The starting design was a nanobody set against the bacterial DNA-binding transcriptional regulator BolA. Its CDR1, CDR2 and neighbouring framework lay over a largely helical patch of the target, while CDR3 met a strand.

Target sequence: MIKDKIEEKLKTEISSRFVEVINESPNHNVPDGAESHFKVTVVSDEFENLRPVQRHQLIYKVLSDEMKLIHAIAIHPFTKTEWESNNQSSSDSPDCLGGSS

Starting nanobody: DVQLVESGGGLVQAGGSLRLSCAASGFTSSNALLYWGRQAPGKGREWVSGIDEEEGDIAYASSVKGRFTISRDNAKNTLYLQMNNLKPEDTALYYCARVDYDSDGLLYWGQGTQVTVSS

This is the structural model for those sequences.
């Protein structure tokens, strides 16, 4: 499953305290069994010295193979401090309005 | 209604230059991280360069650093990639992407524009 592969790669290739990968495809009008819409939360001390662009760069690099298979993703890269300040949650994704191919 | 449309691709000789543009429409603000990615045949998507609305928050992949320059014009909702000293290995479909802070970081991307570098 793409969800499990994303989760495994993030846990393996990033020194993470917490990884959550949610397949949000059932919340969208997509074919049955689709794995095209994801919400990803990563909490890692590796982000402490990275600005937001660099955090997204790191995650995109880890997921380079998976990115070509998915249609929508929300990526929430937190430090531990940021995660605690955010009440240990990420926001829900909005409805899918635009797209990839 | 949101849309990202890339342009400026084409065929160019090695050592040449191209400037890619990505026009954004349907977004209500410039509150976003913007990226260029690329996909060569048989490869995954490679992250190329990104820029945030904050001054100085720019990063490049090591394979393009020093040759490519990313910029954005928030008044025109347009992202640019100036590509200099192009190499055959830069041949790819180039995508722009938007991490939309108003949509809780949802990533949107366009259809891409083809860049082909001949030797």
């Amino acid at each position: 499953m793409i969800k499990d592969k994303i989760e495994e790669k993030l846990k393996t290739e990033i020194s993470s305290r917490f990884v959550e990968v949610i397949n949000e495809s059932p919340n969208h009008n997509v074919p049955d069994g689709a794995e095209s819409h994801f919400k990803v939360t990563v909490v890692s001390d590796e982000f402490e010295n990275l600005r937001p662009v660099q955090r997204h760069q790191l995650i995109y690099k880890v997921l380079s193979d998976e990115m070509k298979l998915i249609h929508a993703i929300a990526i929430h890269p937190f430090t531990k401090t940021e995660w605690e300040s955010n009440n240990q949650s990420s926001s829900d994704s909005p409805d899918c309005l635009g797209g990839s191919s | 209604d949101v849309q990202l449309v890339e342009s400026g691709g084409g065929l160019v000789q090695a050592g040449g230059s191209l400037r890619l543009s990505c026009a954004a429409s349907g977004f209500t603000s410039s509150n976003a991280l913007l990226y260029w990615g690329r996909q060569a045949p048989g490869k995954g998507r490679e992250w190329v360069s990104g820029i945030d609305e904050e001054e100085g928050d720019i990063a490049y992949a090591s394979s393009v650093k020093g040759r490519f320059t990313i910029s954005r014009d928030n008044a025109k909702n347009t992202l640019y990639l100036q590509m200099n000293n192009l190499k055959p290995e830069d041949t790819a479909l180039y995508y722009c992407a938007r991490v939309d802070y108003d949509s809780d970081g949802l990533l949107y991307w366009g259809q891409g524009t083809q860049v082909t570098v001949s030797s």

All structures and binding changes described here were computed predictions, not experimental observations. Residues are numbered sequentially along each chain, without an antibody scheme.

Binder L33, Y35, W47 and V99 covered the helix carrying target V53 and H56. Binder D57 formed a salt bridge with target R51, and binder L107 rested against target M67 and I73, sharing a backbone hydrogen bond with I73. Each variant was built on the best design so far, called the parent.

## Variant 1

Changing the binder from Y to L at position 35, L to N at 106 and Y to I at 108 was predicted to be damaging. In CDR1, Y35 had packed against target H56 and hydrogen-bonded to it, whereas leucine found no lasting partner. Binder V99 also left H56. Contacts at the two CDR3 positions hardly differed, so poorer coverage of the histidine was a plausible cause.

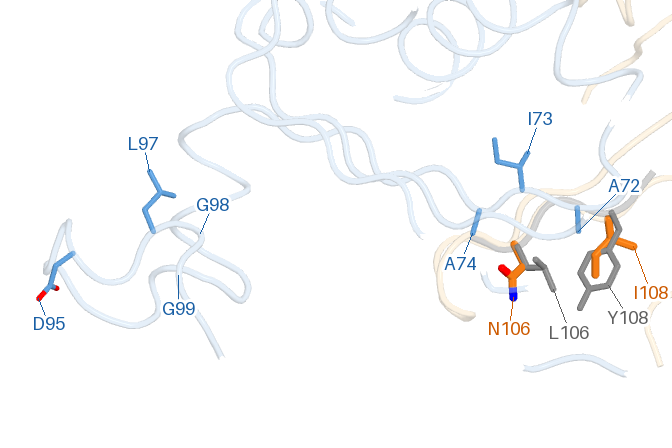
L to N at 106 and Y to I at 108 near target A72, I73 and A74, with old side chains gray, new ones orange and target residues blue. Dashes in these pictures mark polar contacts in a single prediction; some don't hold up in repeat predictions, and the text doesn't count them.

## Variant 2

A to D at position 32, S to R at 103 and L to M at 107 were predicted to be tolerated, with no clear gain, and the parent stayed. Positions 32 and 103 made no steady contact before or after. Methionine gave up target M67 but preserved the packing and backbone bond with I73, as might suit another flexible hydrophobic residue.

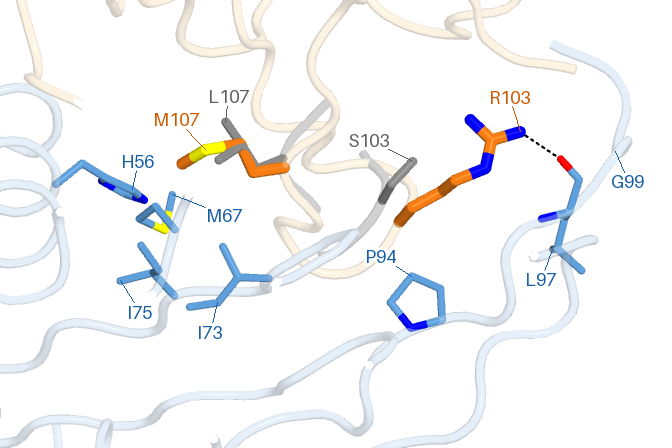
L to M at 107 and S to R at 103, with target H56, M67 and I73.

## Variant 3

With Y to V at position 35, S to D at 103 and Y to F at 108, the modelled interaction got stronger, and this became the parent. Valine lost the tyrosine's contacts with target H56, but binder W47 now packed there, and binder A59 met target V53. D103 had no steady partner, and F108 only grazed target H71. Repacking over the helix may have helped, though no single change could be credited.

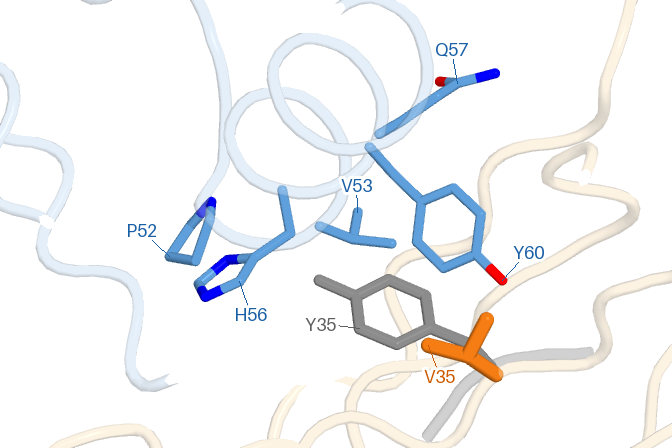
Y to V at 35, with target V53, H56 and Y60.

## Variant 4

G to V at position 50, D to Y at 104 and L to D at 106 were predicted to be severely damaging. The nanobody could not be placed reliably, leaving its new contacts unknown. In the parent, D104 had formed a salt bridge with target K39 and hydrogen bonds with H76, while L106 lay against target A72 and I73. Removing a paired charge and putting another beside nonpolar residues could both have hurt, as could added bulk near target V53.

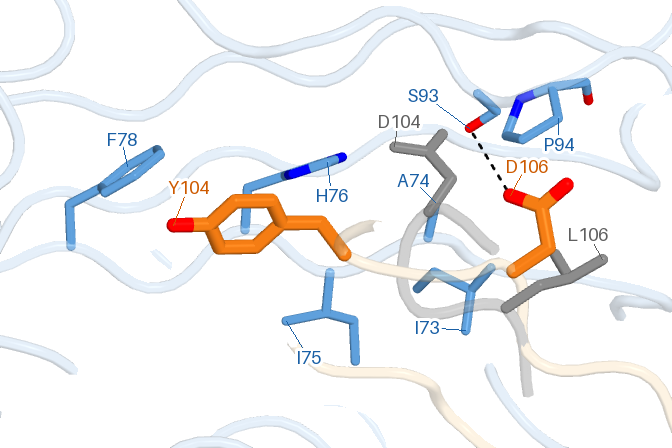
D to Y at 104 and L to D at 106, with target I73, A74 and H76.

## Variant 5

The variant with D to Q at position 104 and L to Q at 106 was expected to be a much weaker binder. Both glutamines merely brushed the target strand. Gone were the bonds to target K39 and H76 and the packing on A72 and I73, suggesting that neutral amides were poor substitutes for this pairing of an acid and a hydrophobic residue.

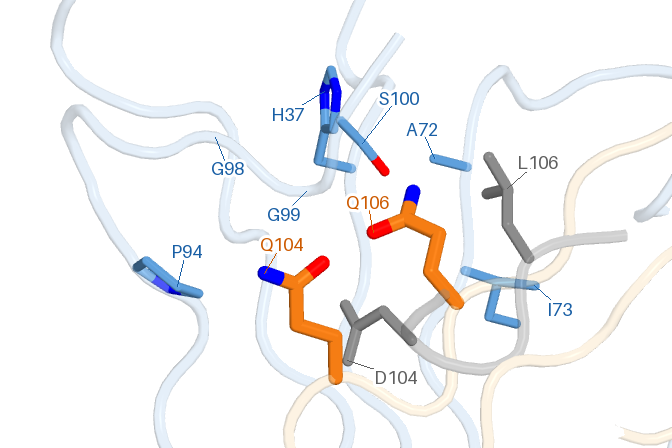
D to Q at 104 and L to Q at 106, with target A72, I73 and P94.

## Variant 6

After Y to R at position 101 and G to A at 105, both in CDR3, the modelled interaction got far weaker. Y101 had leaned on target H56, but arginine held no steady contact. Alanine, like glycine, only skimmed the strand, yet neighbouring binder D104 lost its hydrogen bonds to target H76. Even a methyl group may have disturbed the loop, although its effect was not isolated.

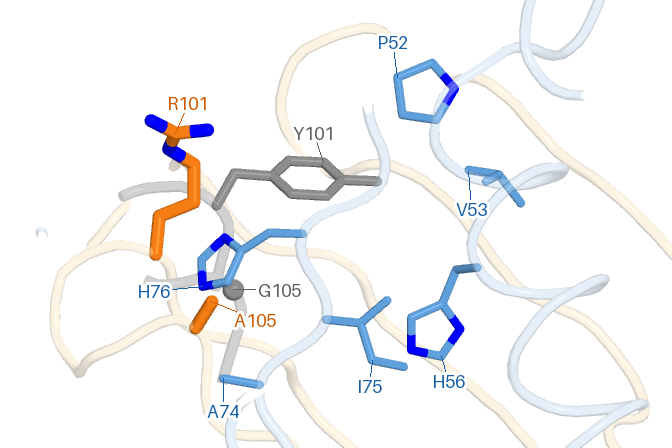
G to A at 105 and Y to R at 101, with target H56, I75 and H76.

## Variant 7

V to D at position 35, G to L at 50 and V to L at 99 were predicted to be highly damaging. No dependable arrangement of the complex emerged. The original residues had lightly touched target Y60, V53 and H56, respectively, so a charge and two larger side chains may have been hard to accommodate against the helix.

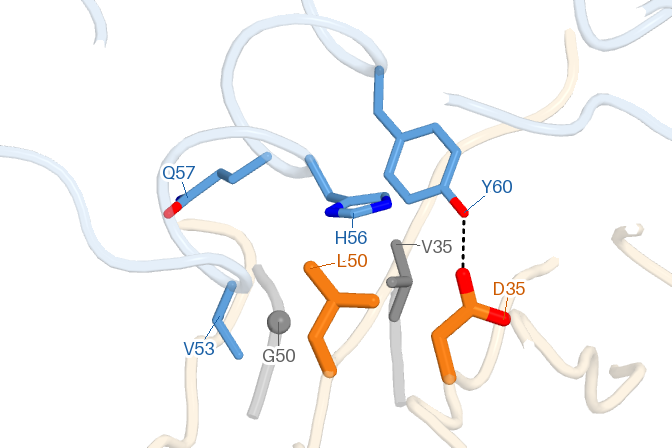
G to L at 50 and V to D at 35, with target V53, H56 and Y60.

## Variant 8

Two CDR2 changes, E to Y at position 55 and I to Y at 58, made the modelled interaction much weaker. Position 55 traded a salt bridge with target R51 for packing on P52, while position 58 remained in marginal contact with target V53. The lost charge pair was the likeliest explanation, since tyrosine cannot balance arginine's charge.

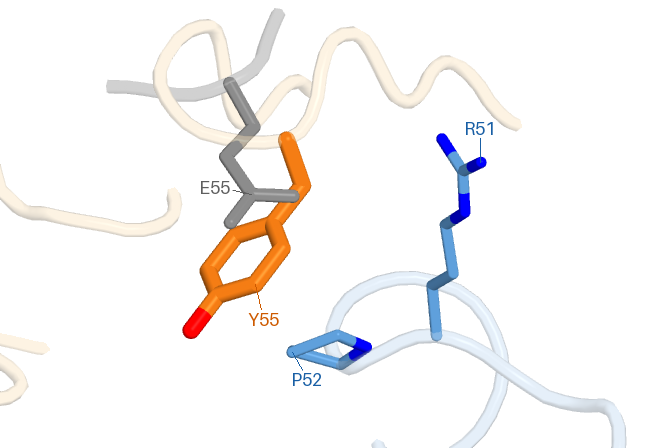
E to Y at 55, with target R51 and P52.

## Variant 9

Combining V to L at position 35, G to F at 50 and L to I at 106 was expected to give a far weaker binder. Its position on the target was too uncertain to read contacts. As in variants 4 and 7, a larger residue had replaced G50, which pointed to limited room near target V53, though other changes accompanied it each time.

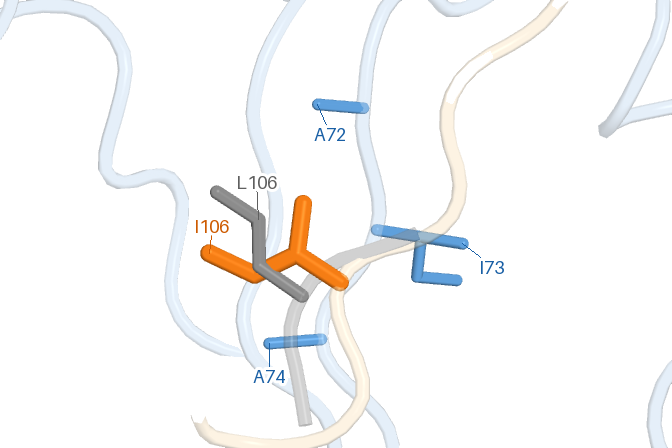
L to I at 106, with target A72, I73 and A74.

## Variant 10

D to Q at position 57 and G to F at 105 were predicted to be very damaging, and no trustworthy binding geometry was found. Glutamine removed the charge that had paired with target R51. Phenylalanine put a large ring where glycine had skirted target I73, A74 and I75. Either could have unsettled the interface.

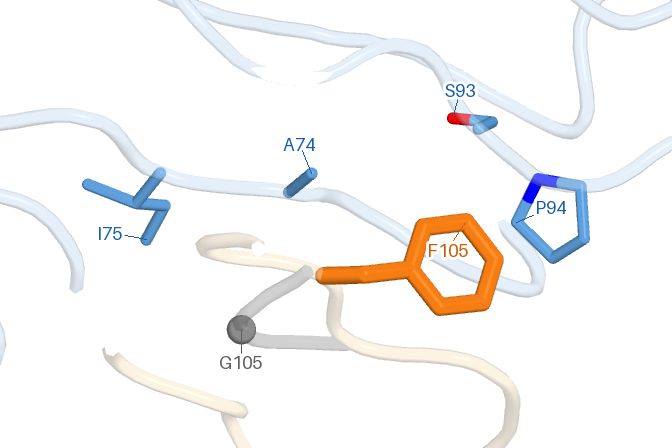
G to F at 105, with target A74 and I75.

## Variant 11

E to R at position 54 and L to E at 107 were predicted to be advantageous, and both were carried forward. R54 packed against target P52, where glutamate had made no steady contact. E107 retained leucine's backbone bond and packing with target I73, while also reaching H56 and Y60 and hydrogen-bonding to H56. Its methylene groups apparently supplied packing while its carboxylate supplied a polar partner. Binder W47 also gained a hydrogen bond to that histidine, but the two changes' contributions could not be separated.

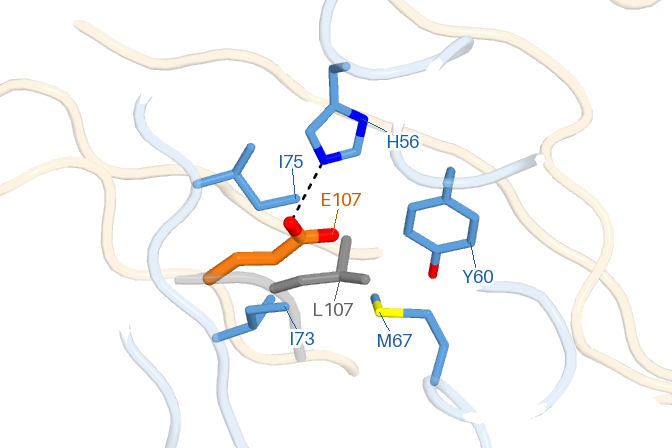
L to E at 107, with target H56, Y60 and I73.

## Variant 12

The modelled interaction got much weaker with G to D at position 105 and E to D at 107. D107 still packed on the strand but lost the hydrogen bonds to target H56 and I73, perhaps because aspartate is one methylene shorter. D105 only grazed target A74, and binder D104 lost its backbone bond to target H76, as it had when alanine occupied 105.

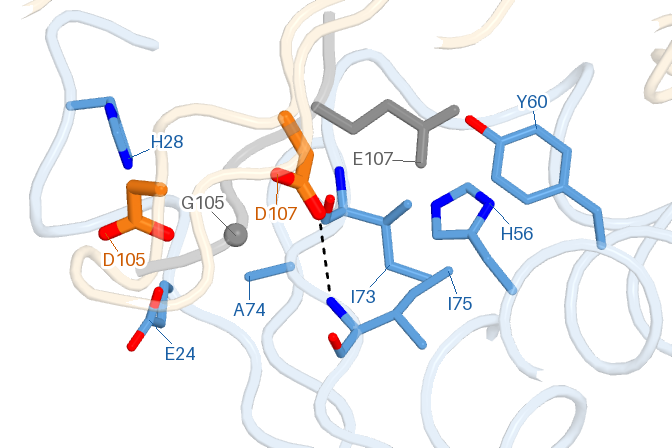
E to D at 107 and G to D at 105, with target H56, I73 and A74.

## Variant 13

V to Y at position 35 and D to S at 103, both restoring starting residues, were expected to give a stronger binder, which became the parent. Valine had packed on target H56 alone, whereas tyrosine spanned H56 and Y60. Binder R45 also gained packing on target Y60. Position 103 still had no steady partner, so the larger ring probably mattered more. The reverse changes had accompanied a gain in variant 3, suggesting that the surrounding sequence mattered.

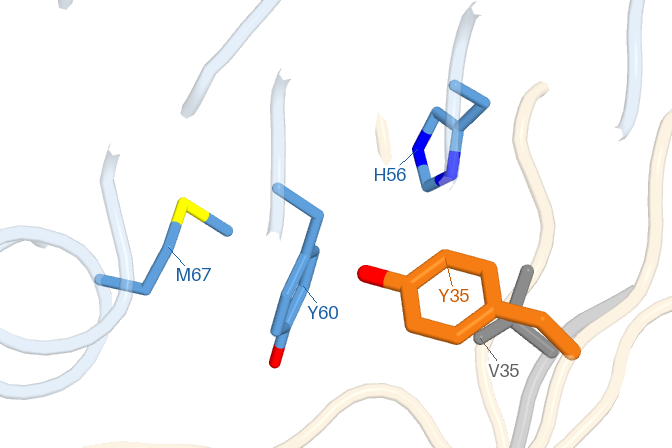
V to Y at 35, with target H56, Y60 and M67.

## Variant 14

D to N at position 57 and E to G at 107 were predicted to be severely damaging. The complex could not be modelled with confidence. The changes removed a charge facing target R51 and the side chain linking target H56 and I73, plausibly loosening two parts of the interface at once.

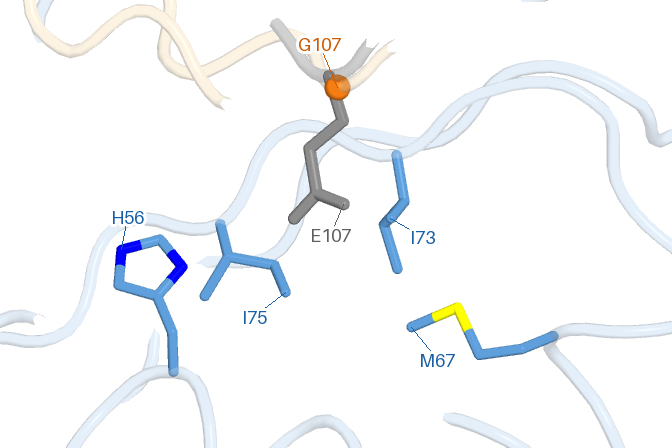
E to G at 107, with target H56 and I73.

## Variant 15

L to I at position 33, D to T at 57 and E to I at 107 left the modelled interaction about as strong, and the parent was kept. T57 touched target R51 without a salt bridge. I107 lost target H56 but held the backbone bond to I73 and packed on I73 and I75. Meanwhile, binder I33 added target P52, and binder Y101 hydrogen-bonded to target H56. These gains may have offset the losses.

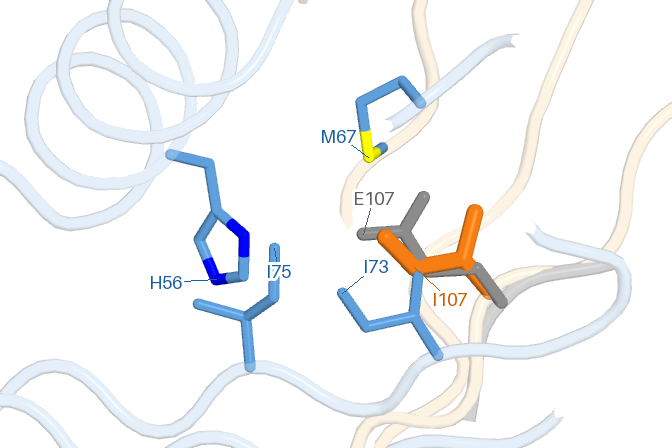
E to I at 107, with target H56, I73 and I75.

## Variant 16

With I to T at position 58 and V to T at 99, the nanobody was expected to be a much weaker binder. Position 58 stayed at the fringe of target V53. Threonine resembles valine in shape but is more polar, and T99 scarcely reached target H56, where valine had packed. Binder E107 also lost its packing there, and D104 lost its salt bridge to target K39, so a small disturbance seemed to spread through CDR3.

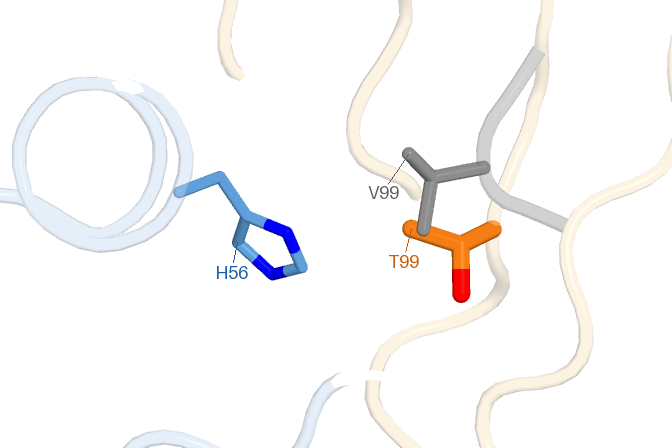
V to T at 99, with target H56.

## Variant 17

Y to T at position 35 and D to I at 57 were predicted to be damaging. Threonine only brushed target H56, where tyrosine had covered both H56 and Y60. Isoleucine packed against target R51 and V53 but could not form the salt bridge. New contacts between binder E107 and target Y60 apparently did not make up the difference.

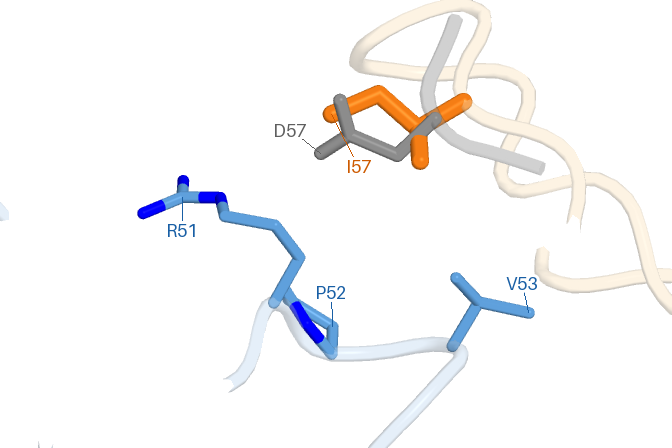
D to I at 57, with target R51, P52 and V53.

## The final design

Variant 13 was the best overall, with a confidently modelled interface, and was expected to be a far stronger binder than the start. Its net changes were E to R at position 54, L to E at 107 and Y to F at 108. Of these, only E107 held steady target contacts in the final complex.

Final nanobody: DVQLVESGGGLVQAGGSLRLSCAASGFTSSNALLYWGRQAPGKGREWVSGIDEREGDIAYASSVKGRFTISRDNAKNTLYLQMNNLKPEDTALYYCARVDYDSDGLEFWGQGTQVTVSS

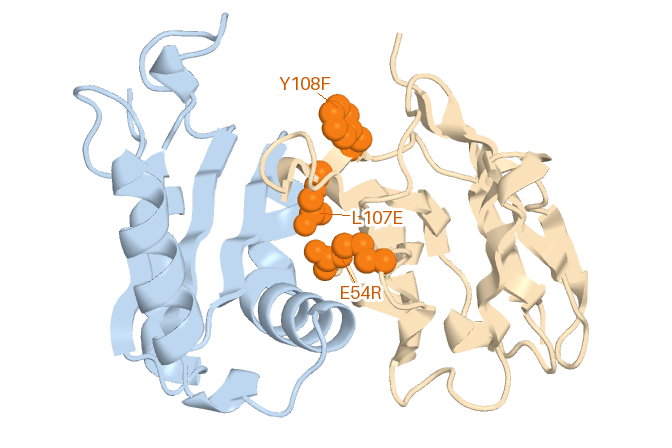
The whole final complex, with the target pale blue, the binder pale orange and side chains that differ from the start as orange spheres.

Over the target helix bearing V53, H56 and Y60, the predictions favored hydrophobic and aromatic cover from binder L33, Y35, W47 and V99. Beside it, they favored acids at binder positions 55 and 57 to pair with target R51, although threonine at 57 was tolerated in one combination. Framework R45 and W109 extended the packing around target M67.

Along the strand, they favored binder D104 facing target K39 and H76, leucine at 106, and a residue at 107 that kept both packing and the backbone bond with target I73. Leucine, methionine and isoleucine managed this, while glutamate also hydrogen-bonded to target H56. The changes to avoid, judging from variants that always combined several, were replacing the binder's glycines at 50 and 105, making 99 or 106 polar, removing the acid at 55 or 104, and shortening 107 to aspartate or glycine.